# Fitting a helical minibinder to a cyclophilin-like domain

The site on this cyclophilin-like domain-containing protein from Bacillota poses a mixed chemical problem. Built mostly from loops, it sets aromatic and aliphatic side chains among charges, histidines and exposed backbone. A binder has to cover the nonpolar patches without stranding the polar groups beside them.

Target sequence: MFQILINGKAYDMEFAENKTSADIIQMLPLKLSMQAYLDIEYYAELPERPFFDEKATVMQAKEKALMYCREYNALVVVCRNHHDIFREVPVGRIIGNPSWENKLNSRIAAEIKVVSK

Starting binder, 69 residues: SLLDEVAAELEEIMAKHKGLPYEEAEAKVRAGAFILLNNLPDPTEEEQDEVAELMRSMFMEFLEEKKKQ

In silico complex, binder last:
């Protein structure tokens, strides 16, 4: 079972079934200081470059998704549905309703980890 | 054509911010491209995908040129 902590508040999350998400799972626990981009997402560079599962890529990002952007080697947390110029791999989703603090230049502290039952 | 019009608009955005430092130029041009893509008039899904691919190509080329400066 997996959780993402957003500024210390825990949410359950799921990883998608693809080769990119499998590689990201191997990087857990991840502690990231994520930067806001417009009011649509937070992003942070990953410590390693996962396999890019090109066949899993999409151009539409959905709220609560975690995405991987190859061009920035970044994990992305999506705050609002949007169409992107990048093809990104959906690697997971947050369960619940996080409170987004997606103001310009804001940051969140994110931690992604495996949790015991 | 839609692609020609979008390319012209993105070129104007890139020209406007070309003189800024790398990080600021990147942020402003990326935001401009995003706004353009998400405000296309009634595009088909195929049209929006084609525009996104063009914009990505132009943006990455712009960044490579900025790195050479």
């Amino acid at each position: 079972m997996f959780q993402i902590l957003i500024n210390g508040k825990a949410y359950d999350m799921e990883f998608a079934e693809n080769k990119t998400s499998a590689d990201i799972i191997q990087m857990l626990p991840l502690k990231l200081s994520m930067q806001a981009y417009l009011d649509i997402e937070y992003y942070a560079e990953l410590p390693e470059r996962p396999f890019f599962d090109e066949k899993a890529t999409v151009m539409q990002a959905k709220e609560k998704a975690l995405m991987y952007c190859r061009e920035y080697n970044a994990l992305v947390v999506v705050c609002r549905n949007h169409h992107d110029i990048f093809r990104e791999v959906p690697v997971g989703r947050i369960i619940g309703n996080p409170s987004w603090e997606n103001k310009l230049n804001s940051r969140i502290a994110a931690e992604i980890k495996v949790v015991s039952k | 054509s839609l692609l020609d019009e979008v390319a012209a608009e993105l070129e104007e955005i890139m020209a406007k911010h070309k003189g800024l430092p790398y990080e600021e130029a990147e942020a402003k041009v990326r935001a401009g491209a995003f706004i353009l893509l998400n405000n296309l008039p009634d595009p088909t899904e195929e049209e929006q995908d084609e525009v996104a691919e063009l914009m990505r190509s132009m943006f990455m080329e712009f960044l490579e040129e900025k790195k050479k400066q």

All structures and outcomes below are predictions from modelling, and none has been checked by experiment.

## 1. P43V

P43V leaves predicted binding essentially unchanged and is not kept. Neither proline nor valine at this binder loop position holds a lasting contact with the target. The binder's Leu37 slips off target Asp84 at no evident cost.

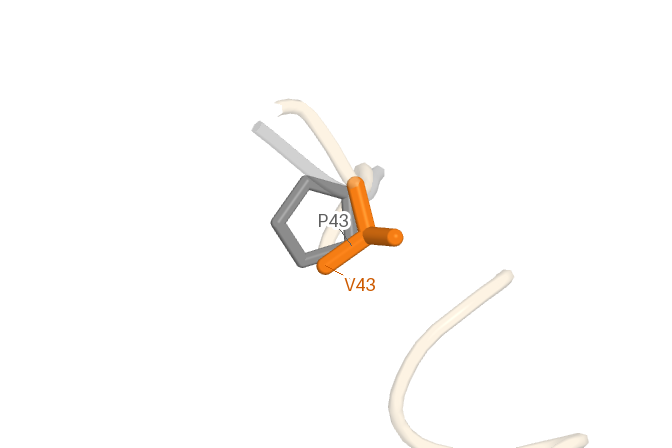
P43V, with no target residue near enough to draw; close-ups show the old side chain in gray, the new one in orange and target residues in blue. Only one of the repeated predictions is pictured each time, with dashes for its possible hydrogen bonds; only those that persist from model to model count as bonds in the text.

## 2. R30L

R30L comes out ahead in the prediction and becomes the best design so far. In the binder's helix 2, Arg30 lies against target Tyr37 and Tyr72, forms a salt bridge with Glu41 and makes a backbone hydrogen bond to Tyr37. Leucine retains only the packing on Tyr37 but reaches target Ile85 and Phe86. Covering this hydrophobic patch appears to be worth more than the ion pair.

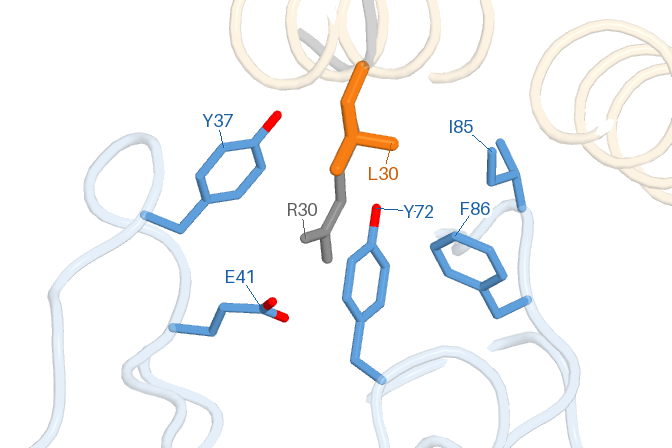
R30L with target Tyr37, Glu41, Tyr72, Ile85 and Phe86.

## 3. R56G

R56G is predicted to diminish binding and is dropped. In this design, Arg56 of the binder's helix 3 rests on target Ile85 and Phe86 and hydrogen-bonds to the Ile85 backbone. Glycine only grazes those residues. Binder Met60 picks up Phe86, while Leu30 loses it and Leu37 leaves target Asp84. The missing hydrogen bond may account for part of the cost.

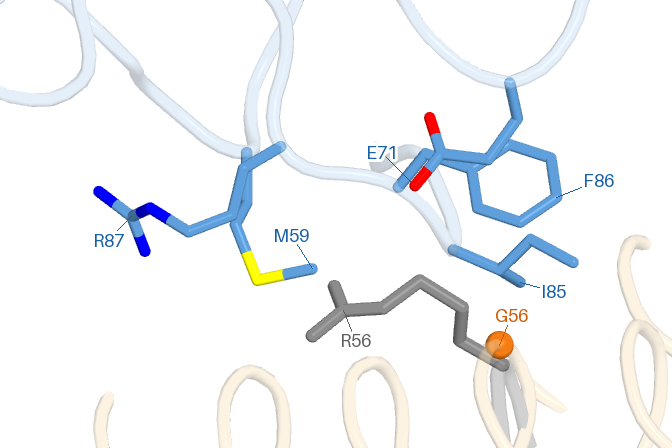
R56G with target Met59, Glu71, Ile85, Phe86 and Arg87.

## 4. E45T+A52V+F59L

E45T+A52V+F59L falls far behind in the prediction and is discarded. Before these helix 3 replacements, Glu45 brushes target Gln60, Ala52 meets target Met59, and Phe59 covers target Ile85 and Phe86. The mutant has no reliable docked arrangement. Valine could crowd the interface, or leucine could cover less than the ring, but the effects cannot be separated.

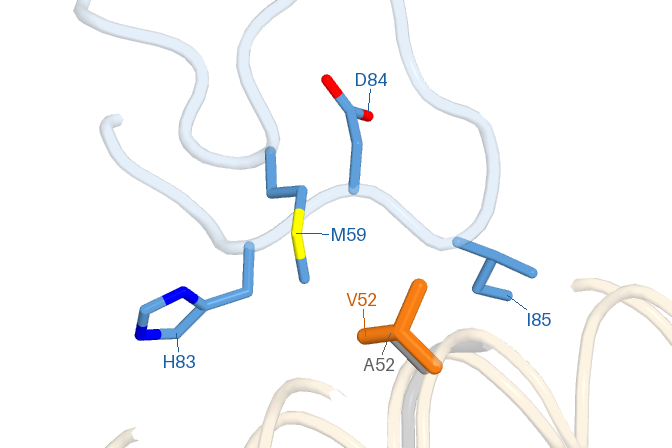
A52V with target Met59, His83, Asp84 and Ile85.

## 5. L37E

L37E is predicted to diminish binding sharply, so leucine stays. Leu37, in the binder's helix 2, lies across target His83, Asp84 and Ile85; with glutamate, the complex cannot be modelled with confidence. A carboxylate probably suits this spot poorly, since it would give up nonpolar packing and sit near the negative charge of Asp84.

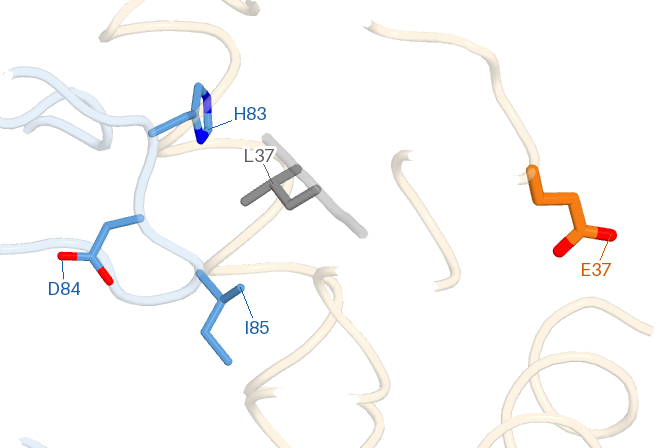
L37E, laid onto the earlier design's pose, with target His83, Asp84 and Ile85.

## 6. F34H

F34H is predicted to boost binding and is carried forward alongside R30L. Phe34, in the binder's helix 2, packs against target Leu38, Ile40 and His82. Histidine instead settles against target Tyr37, Asp84 and Ile85, hydrogen-bonding to Tyr37, Asp84 and the Ile85 backbone. Binder Leu30 also gains target Tyr72. Imidazole likely fits because it offers a flat packing face plus nitrogens that can donate and accept hydrogen bonds.

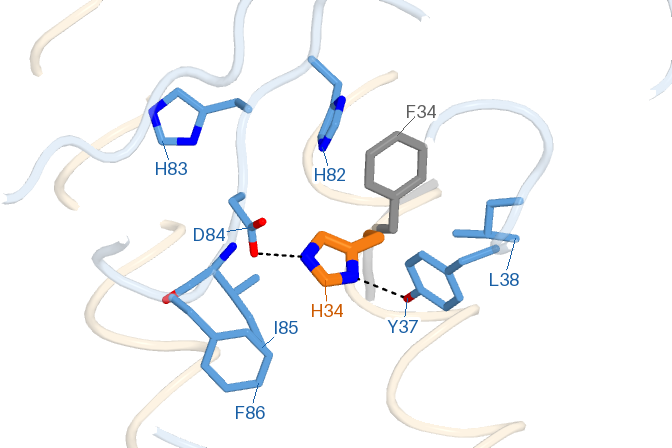
F34H with target Tyr37, Leu38, His82, His83, Asp84, Ile85 and Phe86.

## 7. R56I

With R56I, the design comes out far behind in the prediction, and arginine is retained. Isoleucine still packs on target Ile85 and Phe86, but its side chain cannot hydrogen-bond to the Ile85 backbone. Binder Ala31 gains a backbone hydrogen bond to target Tyr37, while Leu30 loses Ile85 and His34 loses Asp84. The branched side chain may disturb how the neighboring helix sits.

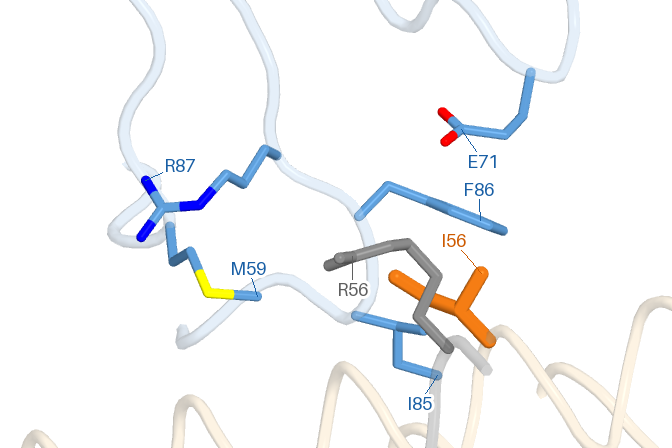
R56I with target Met59, Glu71, Ile85, Phe86 and Arg87.

## 8. A31L+L37E+D49E

A large drop in predicted binding rules out A31L+L37E+D49E. In the best design so far, Ala31 skims target Tyr37 and Leu38, Leu37 covers target His83 through Ile85, and Asp49 in helix 3 touches target Met59 and hydrogen-bonds to His83. No dependable placement emerges for the mutant. L37E has this effect alone, so little can be learned about its companions.

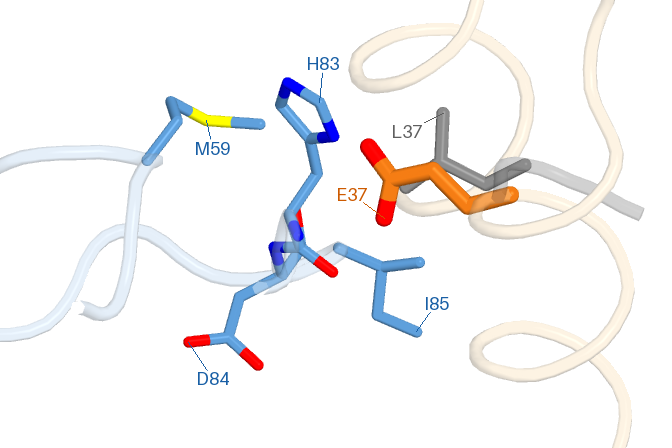
L37E with target Met59, His83, Asp84 and Ile85.

## 9. E47Q

E47Q comes out level in the prediction and is not adopted. Neither the acid nor the amide at this helix 3 position steadily engages the target, which probably explains why removing the charge matters so little.

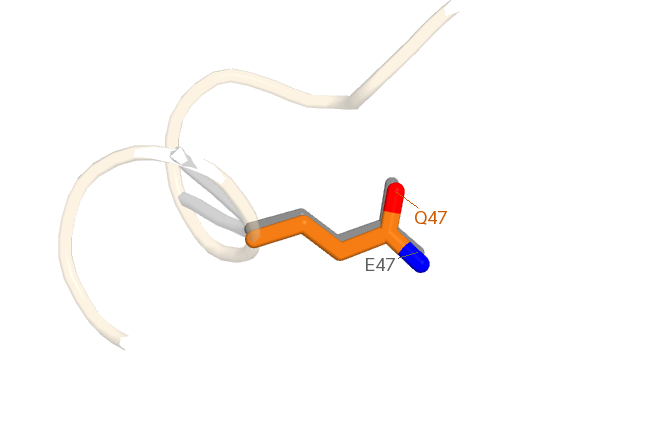
E47Q, with no target residue near enough to draw.

## 10. L37Y+E45K+E53M

L37Y+E45K+E53M is predicted to diminish binding greatly and is set aside. It puts a bulky phenol in place of the leucine on target His83 through Ile85 and reverses a charge near target Gln60. It also removes Glu53 of helix 3, which rests on target Met59 and pairs with Arg87. The mutant's placement is too uncertain to give new contacts, and no single replacement can be blamed.

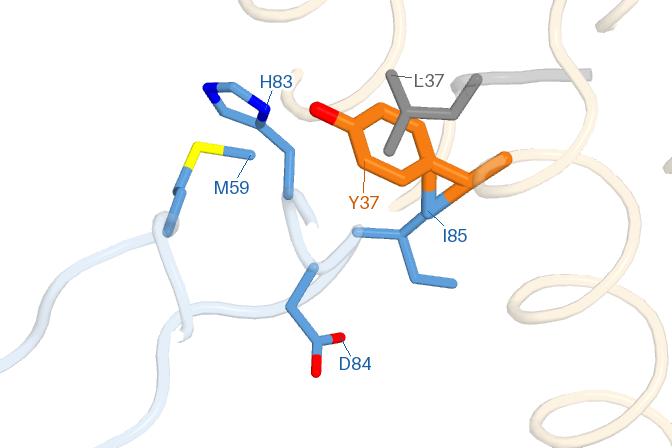
L37Y with target Met59, His83, Asp84 and Ile85.

## 11. A31F

The prediction puts A31F far behind, and it goes no further. Ala31, in the binder's helix 2, only lightly touches target Tyr37 and Leu38. Phenylalanine packs against Leu38, but binder His34 loses its packing on target Asp84. A large, rigid ring may shift the helix, although the contacts alone do not explain so big a loss.

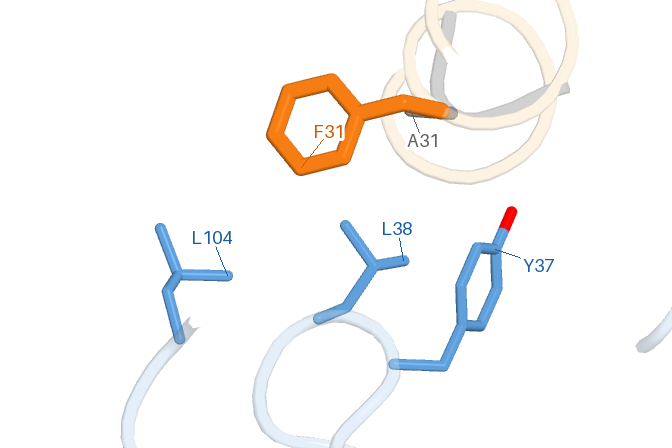
A31F with target Tyr37, Leu38 and Leu104.

## 12. A31E+Q48A+A52G

A31E+Q48A+A52G comes out ahead in the prediction and is now the best design so far. Glu31 packs on target Tyr37 and Leu38, which alanine only skims. In helix 3, Ala48 preserves glutamine's contact with target His83, while Gly52 trades alanine's packing on target Met59 for glancing contacts with Met59, Asp84 and Ile85.

Elsewhere, binder Ile35 reaches target Leu38, and binder Arg56 pairs with Glu71 while approaching the like-charged Arg70. The hydrogen bonds from binder His34 to Asp84 and from binder Asp49 to His83 disappear, as does Leu37's contact with target Ile85. Smaller side chains may let helix 3 reseat, but the gain belongs to the combination.

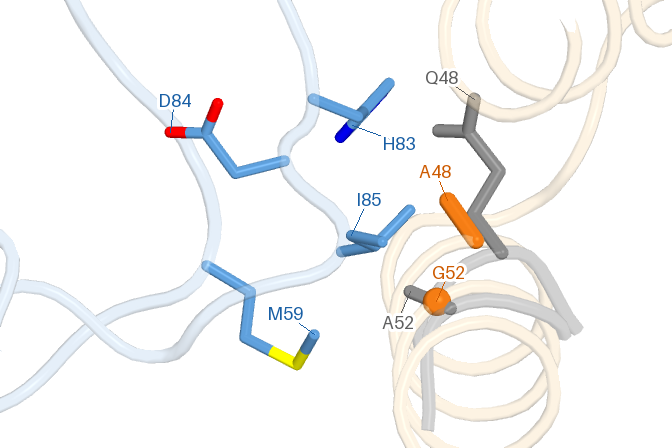
A52G and Q48A with target Met59, His83, Asp84 and Ile85.

## 13. E53L

Predicted binding diminishes with E53L, which is not kept. Binder Glu53 packs on target Met59 and Arg87 and forms a salt bridge with the latter. Leucine holds only Met59. Binder His34 regains its hydrogen bond to target Asp84, but this apparently cannot offset the lost ion pair.

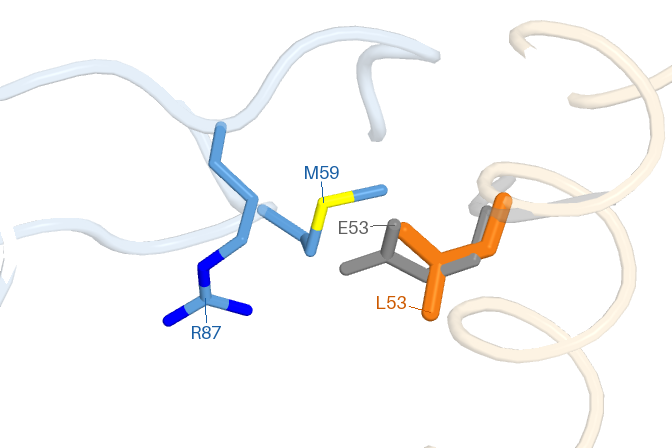
E53L with target Met59 and Arg87.

## 14. E53R

E53R comes out behind in the prediction, so glutamate stays. Arginine loses target Arg87 and scarcely reaches Met59. Binder Met60 leaves target Glu71, while His34 again bonds to Asp84. Together with the leucine mutant, this suggests that position 53 benefits from a negative charge facing Arg87.

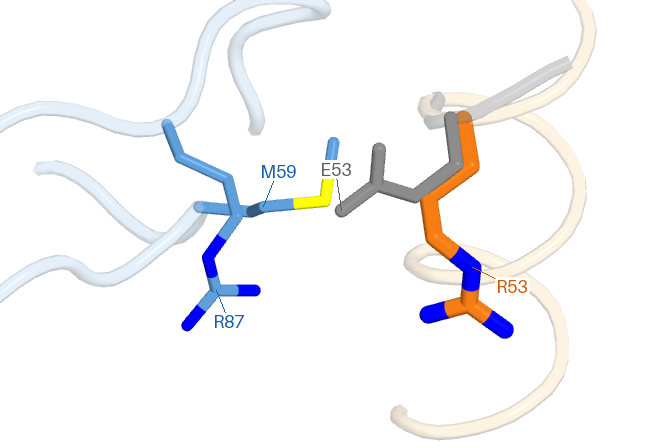
E53R with target Met59 and Arg87.

## 15. R56G

R56G, now in a different background, makes little difference to predicted binding and is not adopted. Glycine gives up arginine's salt bridge with target Glu71 and its packing on Ile85 and Phe86, keeping only a faint touch on Ile85. Binder Ala33 gains Ile85, and Met60 loses Glu71.

Why does the earlier penalty vanish? Arg56 here already lacks its hydrogen bond to the Ile85 backbone, and repulsion from target Arg70 may offset its salt bridge.

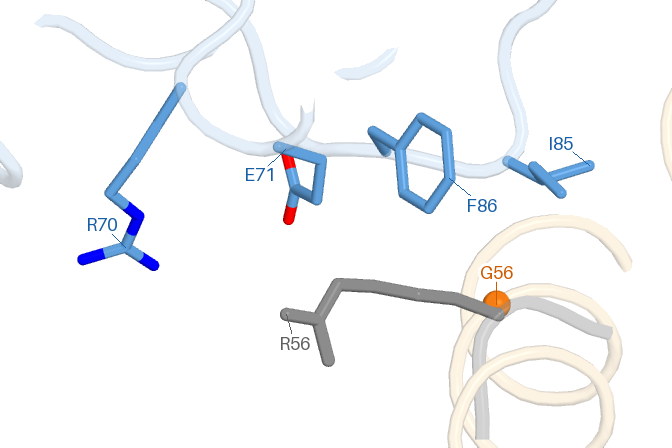
R56G with target Arg70, Glu71, Ile85 and Phe86.

## 16. E45D+E50Q+K66I

E45D+E50Q+K66I roughly ties in the prediction and is not carried forward. Like glutamate, Asp45 brushes target Gln60, and it also grazes His83. Positions 50 and 66, also in helix 3, have no persistent target contact before or after. Binder His34 recovers its bond to target Asp84, Arg56 leaves target Arg70 and Glu71, and Met60 loses Glu71, with no clear net effect.

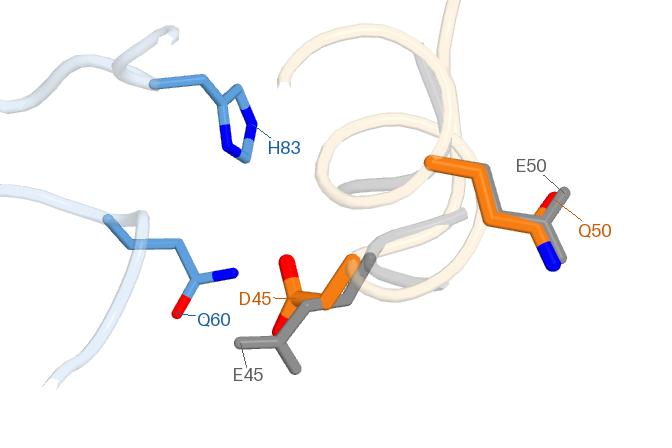
E45D and E50Q with target Gln60 and His83.

## The final design and what the target asks of a binder

The best design overall is mutant 12, carrying R30L+A31E+F34H+Q48A+A52G. It comes out far ahead of the start in the prediction, with a confidently modelled interface.

Final sequence: SLLDEVAAELEEIMAKHKGLPYEEAEAKVLEGAHILLNNLPDPTEEEADEVGELMRSMFMEFLEEKKKQ

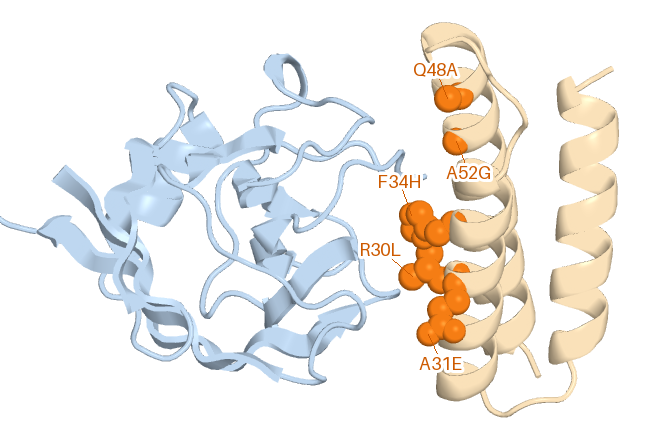
The final complex, with the target in pale blue, the binder in pale orange and side chains that differ from the start as orange spheres.

The predictions favor nonpolar cover over target Ile85 and Phe86, supplied by binder Leu30 and Phe59, with Met55 also on Ile85. Leu30 additionally meets target Tyr37 and Tyr72. At binder position 34, they favor a ring that can hydrogen-bond, with histidine engaging target Tyr37 and the Ile85 backbone. Position 37 suits leucine against target His83 and Asp84, and position 53 an acid opposite target Arg87.

Binder Glu26 and Asn38 hydrogen-bond to target Tyr72 and the His83 backbone, though neither is varied here. Glu31 with small residues at 48 and 52 is supported only as a set, and the value of Arg56 depends on its surroundings. Binder positions 43, 47, 50 and 66 appear tolerant. The predictions argue against glutamate at 37, phenylalanine at 31, isoleucine at 56, and a nonpolar or positive side chain at 53.